The target is an SCP2 domain-containing protein from Paracoccaceae.

Target sequence: MSAILEHAVARLSQKIAKFDGVIKFSIIDEGEILLDQKGVRIEGGPSQATLTASADVFEKILLSELNAMTAYMSGKLQINGDMSVVMRLARALSA

Starting minibinder sequence: SNAIEKLDGLPLEEQVTELQKLVFARTNEYKKTKPITKEQIELFEEFIEALITALDAREAGELTDEMVRDLKRAAKKFLKALDEN

Predicted starting complex, target first:
């Protein structure tokens, strides 16, 4: 439905195909994307951790124009849930 | 109080996990009520770099006492910067 969500799924899928854990990306005013062992898709539901930000913030993080930890510290990125799962995601995306 | 020093009795691998949990819990509480300073961001990034180094080494079975000491030092510097504000 949302072109922004479809673009986010495509871009995130290029960086990580699947993940040993359940991460939800909540894009403010757009919707939710789920990443797990099945891949990346537009889907809500339970997760081990939820990352919340605007589409612009997520875009800048994926383009390496904004450091994710700087965004977290400044409140532009909200992280809720299991931080160990989030750190595993951060390491996977750094590879 | 000496939350970081209480970890000394744990295996090195568990100390990394507990340091991660401690720093993020304190950061989340601090952020609820106070603005973040440039110094705090810089120290947090240093902690994150040390944490990633330790996590990678743990995964490879190569975690050392020195890496954990460096991680503790980074955590202490950051937490002190939170307490001073």
């Amino acid at each position: 439905m949302s072109a922004i969500l479809e673009h986010a799924v495509a871009r995130l899928s290029q960086k990580i195909a699947k993940f040993d854990g359940v991460i939800k990306f909540s894009i403010i005013d757009e919707g939710e994307i789920l990443l797990d062992q099945k891949g990346v898709r537009i889907e809500g539901g339970p997760s081990q951790a939820t990352l919340t930000a605007s589409a612009d913030v997520f875009e800048k993080i994926l383009l390496s124009e904004l450091n994710a930890m700087t965004a977290y510290m400044s409140g532009k990125l909200q992280i809720n849930g299991d931080m160990s799962v989030v750190m595993r995601l951060a390491r996977a995306l750094s590879a | 109080s000496n939350a970081i020093e209480k970890l000394d009795g744990l295996p090195l691998e568990e100390q990394v996990t507990e340091l991660q949990k401690l720093v993020f819990a304190r950061t989340n509480e601090y952020k609820k009520t106070k603005p973040i300073t440039k110094e705090q961001i810089e120290l947090f990034e240093e902690f994150i770099e040390a944490l990633i180094t330790a996590l990678d080494a743990r995964e490879a079975g190569e975690l050392t006492d020195e890496m954990v000491r460096d991680l503790k030092r980074a955590a202490k510097k950051f937490l002190k910067a939170l307490d001073e504000n």

All structures and effects on binding described here are computed by a structure prediction model, not measured in a laboratory.

## Variant 1: K31E and I36M

In the K31E/I36M variant, predicted binding is far weaker than in the starting design, which remains the current lead. Binder Lys31 originally hydrogen-bonds to the backbone of target Tyr72 and, with binder loop residue Ile36, covers target Met73. Glutamate cannot donate that bond, a possible cause, but the variant has no reliably modelled placement.

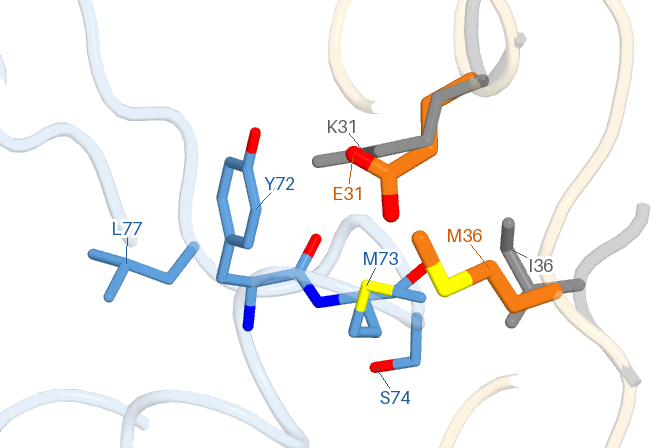
K31E and I36M overlaid on the earlier pose, with old side chains gray, new ones orange, and target Tyr72, Met73, Ser74 and Leu77 blue. Dashes in these pictures mark polar contacts in a single prediction; the discussion ignores those that don't recur across predictions.

## Variant 2: F44H and E59A

In the presence of F44H and E59A, modelled binding appears greatly diminished. In the binder's third helix, Phe44 lies against target Met69, Tyr72 and Met73, while Glu59 only grazes target Arg91. The new complex is too uncertain to assign the loss to either mutation.

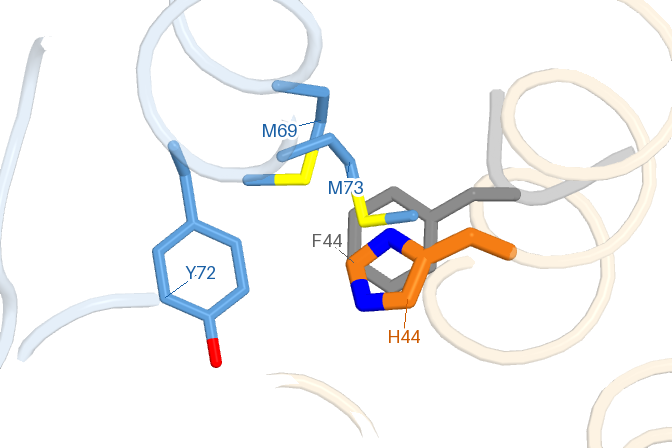
F44H beside target Met69, Tyr72 and Met73.

## Variant 3: E45N and L55F

The E45N/L55F variant's predicted affinity probably stays level with the current lead, which is retained. The shorter binder Asn45 loses glutamate's hydrogen bond to target Thr70, suggesting that bond is dispensable. At binder position 55, phenylalanine keeps leucine's contact with target Met87 but trades Arg91 for Ser84.

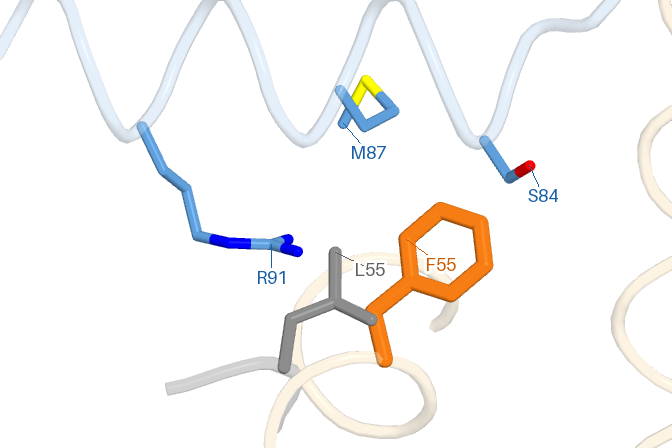
L55F beside target Ser84, Met87 and Arg91.

## Variant 4: K31T and E59Q

In the K31T/E59Q variant, computed binding is weaker than in the current lead. Binder Thr31 still meets target Met73 but loses lysine's packing and hydrogen bond with Tyr72. Binder position 59 remains marginal, so threonine's shorter reach is the likelier cause, although hydrogen bonds to target Thr70 and Ser84 also disappear.

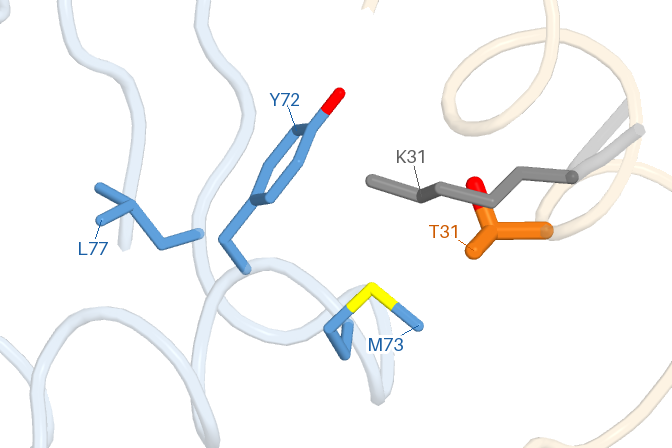
K31T near target Tyr72, Met73 and Leu77.

## Variant 5: F24M and I41F

With F24M and I41F, predicted binding appears essentially unaffected, and neither is kept. In the binder's second helix, Met24 retains phenylalanine's contacts with target Tyr72 and Met83 but exchanges Met87 for Ile79. The larger binder Phe41 extends beyond target Met73 to Met69 and Thr70, possibly offsetting losses elsewhere.

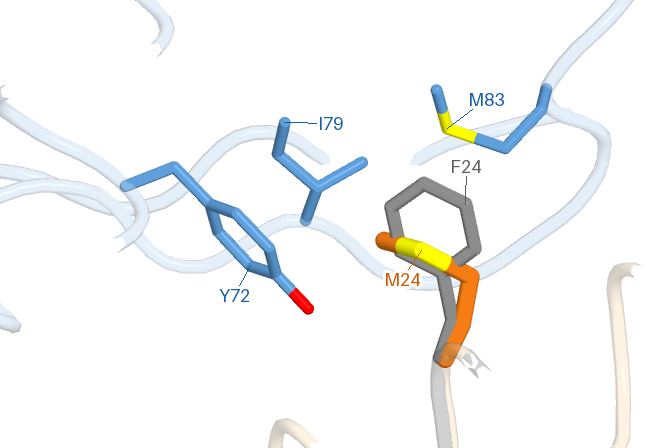
F24M near target Tyr72, Ile79 and Met83, with the old binder overlaid on the new pose.

## Variant 6: F24V and Q40I

The F24V/Q40I variant's computed affinity probably sinks below that of the current lead. Binder Phe24 spans target Tyr72, Met83 and Met87, whereas binder Gln40 hardly reaches target Met73. Valine may be too small to replace the ring, though no dependable structure emerges to confirm this.

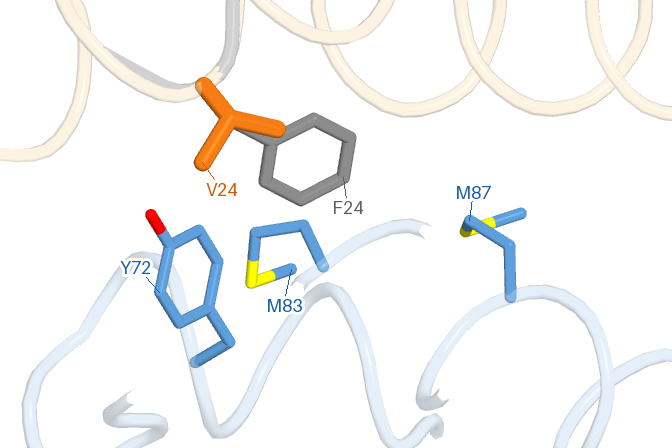
F24V overlaid on the earlier pose, near target Tyr72, Met83 and Met87.

## Variant 7: F44Y and L55D

In the F44Y/L55D variant, binding is predicted to be much weaker than in the current lead, and the binder's position is unresolved. Binder Tyr44 would add a hydroxyl beside target Met69 and Met73, and binder Asp55 a charge where leucine covers target Met87. Either group could be costly to bury.

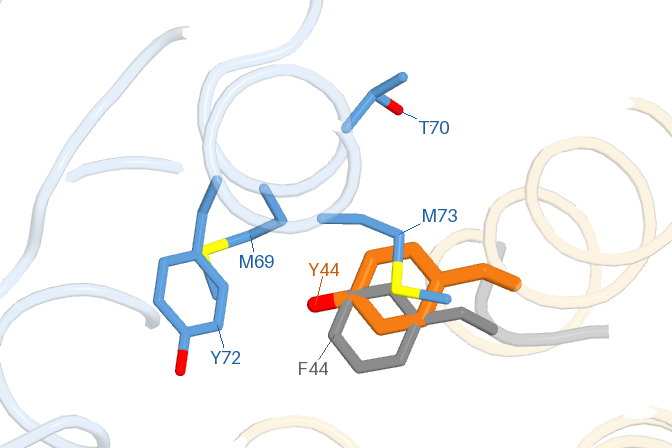
F44Y beside target Met69, Thr70, Tyr72 and Met73.

## Variant 8: Q20M and E59D

In the presence of Q20M and E59D, modelled binding appears enhanced, and this variant becomes the current lead. Binder Met20 replaces glutamine's hydrogen bonds to target Ser84 and the Met83 backbone with packing against both residues and Met87. Binder Asp59 forms a salt bridge with target Arg91, which glutamate only brushed. Both the hydrophobic cover and the charge pair plausibly contribute.

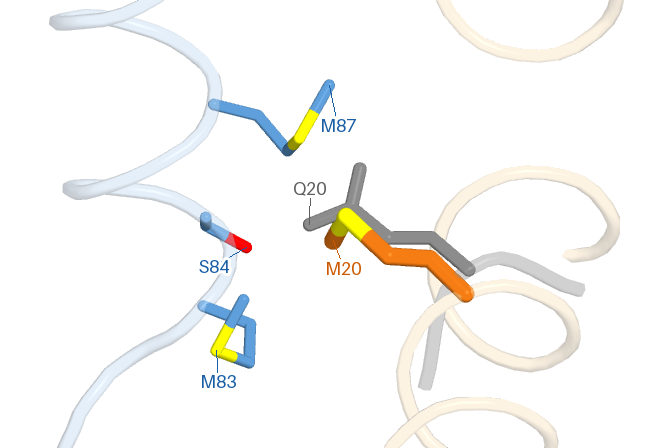
Q20M beside target Met83, Ser84 and Met87.

## Variant 9: F44M and L51F

The F44M/L51F variant's predicted affinity probably falls far below that of the current lead. Binder Met44 keeps target Met69 and Met73 but loses Tyr72, suggesting a ring fits better here. Binder Phe51 meets target Met87 as leucine did, yet its bulk may explain why binder Leu55 no longer does.

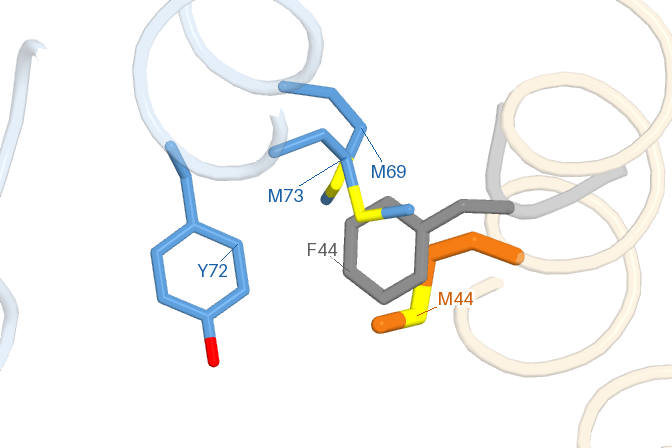
F44M near target Met69, Tyr72 and Met73.

## Variant 10: F44H and E45Q

In the F44H/E45Q variant, computed binding is stronger than in the current lead, and both mutations carry forward. Binder His44 preserves ring packing against target Met69, Tyr72 and Met73, while binder Gln45 gives up the hydrogen bond to target Thr70. These contacts do not explain the gain. F44H also occurs in variant 2, so its effect may depend on the surrounding sequence, or E59A may account for that earlier loss.

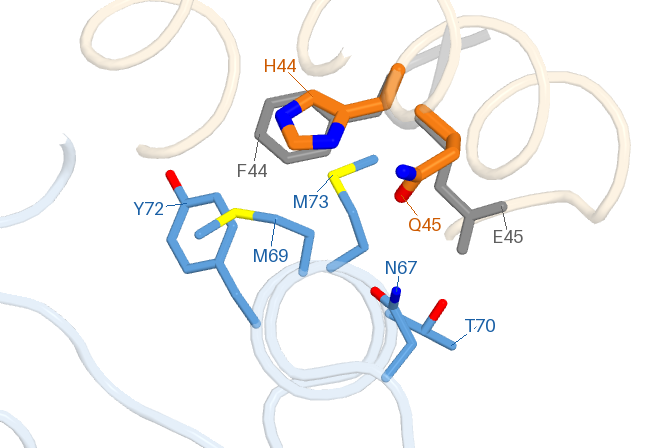
F44H and E45Q near target Asn67, Met69, Thr70, Tyr72 and Met73.

## Variant 11: L51K and L55M

With L51K and L55M, predicted binding appears sharply diminished, and no trustworthy arrangement emerges. Both binder leucines rest on target Met87 in the current lead, and Leu55 also makes packing and a backbone hydrogen bond with target Arg91. A charged lysine probably suits this hydrophobic patch poorly, though its effect is not isolated.

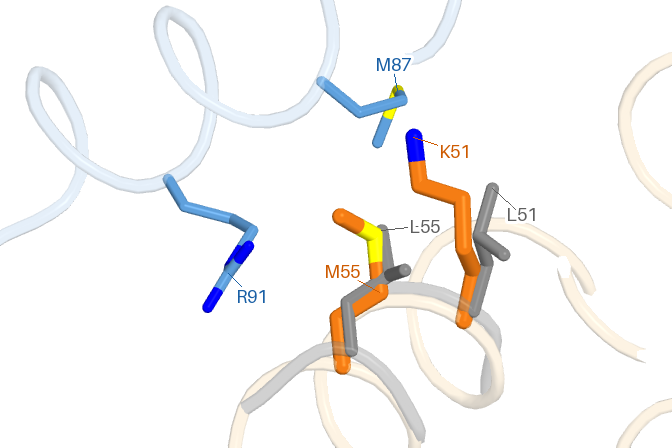
L51K and L55M overlaid on the earlier pose, near target Met87 and Arg91.

## Variant 12: F24M and Q40D

The F24M/Q40D variant's modelled affinity probably sinks far below that of the current lead. Binder Met24 keeps target Met83 and gains Gly81 but loses Met69, Tyr72 and Met87. Binder Met20 and His44 also lose packing, while Asp40 stays peripheral. The tolerance of F24M in variant 5 may reflect its different background, including I41F, or the new charge may do harm here.

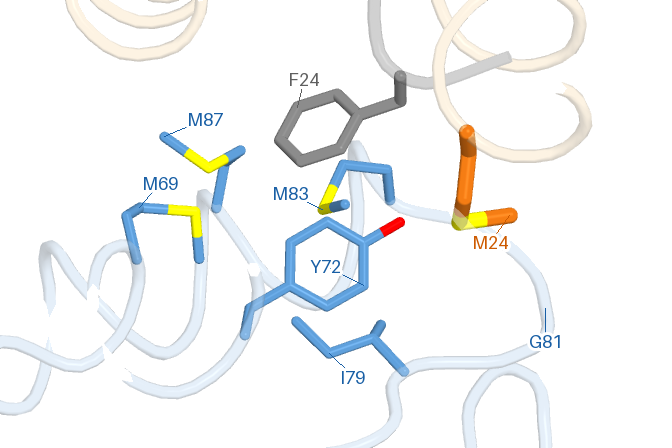
F24M among target Met69, Tyr72, Gly81, Met83 and Met87.

## Variant 13: F24L and I41V

In the F24L/I41V variant, expected binding is far weaker than in the current lead. Binder Leu24 holds target Tyr72 and Met83 but not Met69 or Met87, and binder His44 also parts from Met69. Binder position 41 only skims the target before and after, suggesting that the lost ring matters more.

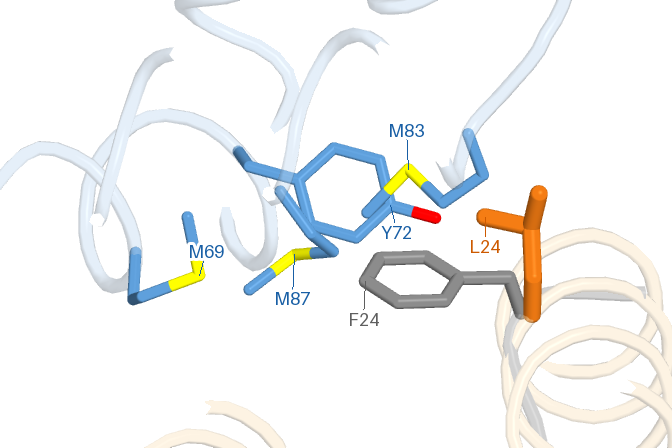
F24L among target Met69, Tyr72, Met83 and Met87.

## Variant 14: H44Y and L55Q

In the presence of H44Y and L55Q, computed binding appears greatly diminished, with no reliable docking geometry. As in variant 7, tyrosine at binder position 44 accompanies a polar residue at 55. Crowding near target Met69, Tyr72 and Met73 and lost hydrophobic cover over Met87 are both possible causes.

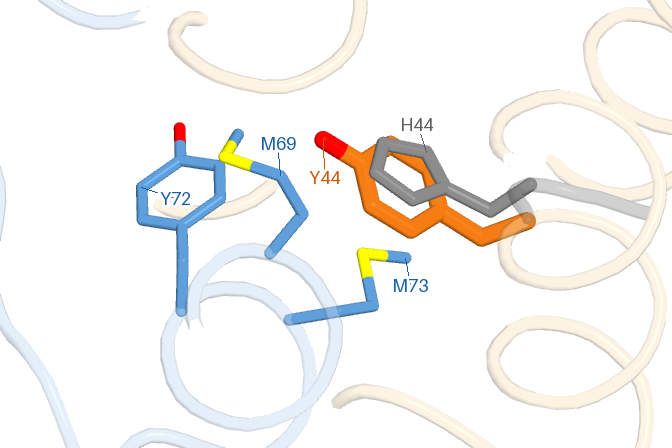
H44Y beside target Met69, Tyr72 and Met73.

## Variant 15: F24Y and N28E

The F24Y/N28E variant's predicted affinity probably rises above that of the current lead, which it replaces. Binder Tyr24 retains target Tyr72 and Met83 and, like leucine, gives up Met69 and Met87, but it adds a hydrogen bond to the target Ile79 backbone. Binder Glu28 hydrogen-bonds to target Tyr72 as asparagine did and now also lies against it, while binder Ile48 gains target Met87. Either mutation could supply the benefit.

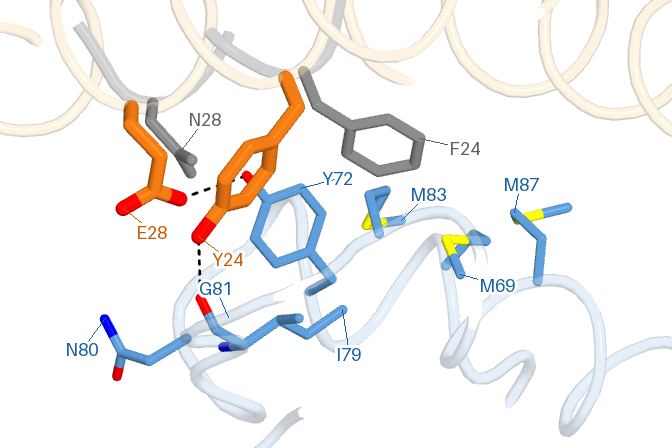
F24Y and N28E near target Met69, Tyr72, Ile79, Met83 and Met87.

## Variant 16: E28Y and D59W

In the E28Y/D59W variant, modelled binding is much weaker than in the current lead, and the new contacts are uncertain. Binder Trp59 cannot reproduce aspartate's salt bridge with target Arg91, and bulky binder Tyr28 may disrupt the hydrogen bond to target Tyr72.

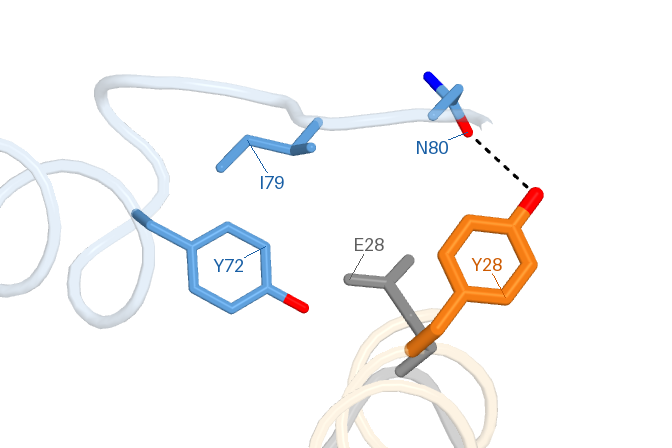
E28Y near target Tyr72, Ile79 and Asn80.

## Variant 17: Y24V and L55P

With Y24V and L55P, predicted binding appears severely diminished. Binder Val24 retains only target Met83, losing Tyr72 and the Ile79 hydrogen bond. Binder Pro55 leaves target Met87, scarcely reaches Arg91, and may also distort its own helix.

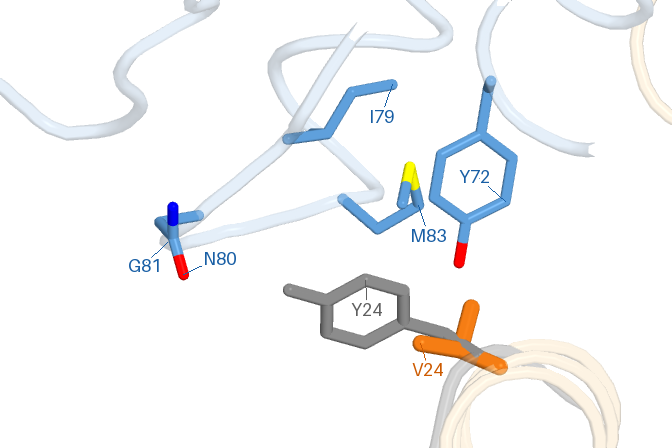
Y24V near target Tyr72, Ile79, Asn80, Gly81 and Met83.

## Final design and interface preferences

Variant 15 is the best design overall, with predicted binding far stronger than at the start. It carries Q20M, F24Y, N28E, F44H, E45Q and E59D.

Final sequence: SNAIEKLDGLPLEEQVTELMKLVYARTEEYKKTKPITKEQIELHQEFIEALITALDARDAGELTDEMVRDLKRAAKKFLKALDEN

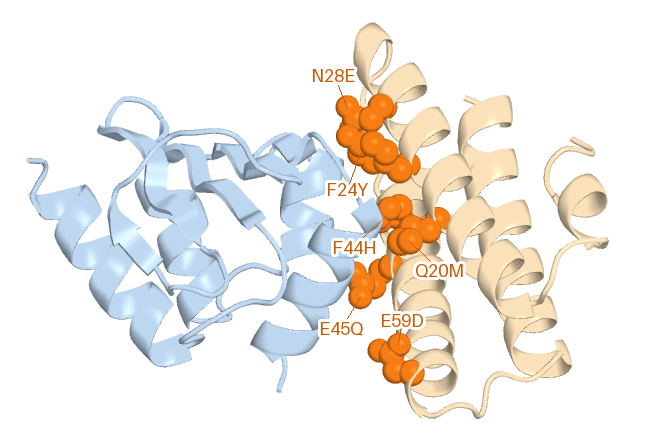
The final complex, with the target pale blue, the binder pale orange and side chains that differ from the start as orange spheres.

The predictions favor hydrophobic cover over the target's methionines. Binder Met20, Ile48, Leu51, Ile52 and Leu55 surround target Met87, while binder Thr27, Ile36 and Phe78 cover target Met73. Rings are preferred at two binder positions: tyrosine or phenylalanine at 24, against target Tyr72 and Met83, and histidine or phenylalanine at 44, against target Met69, Tyr72 and Met73.

The favored polar groups have specific partners. Binder Tyr24 bonds to the target Ile79 backbone, binder Glu28 and Lys31 to target Tyr72, and binder Asp56 and Asp59 pair with target Arg91. The hydrogen bond to target Thr70 appears expendable.

Because the mutations come in pairs, individual penalties remain inferences. In the binder, the predictions argue against small aliphatic residues at 24, replacing Lys31, tyrosine or methionine at 44, bulky aromatics at 28 and 59, lysine or phenylalanine at 51, and polar residues or proline at 55.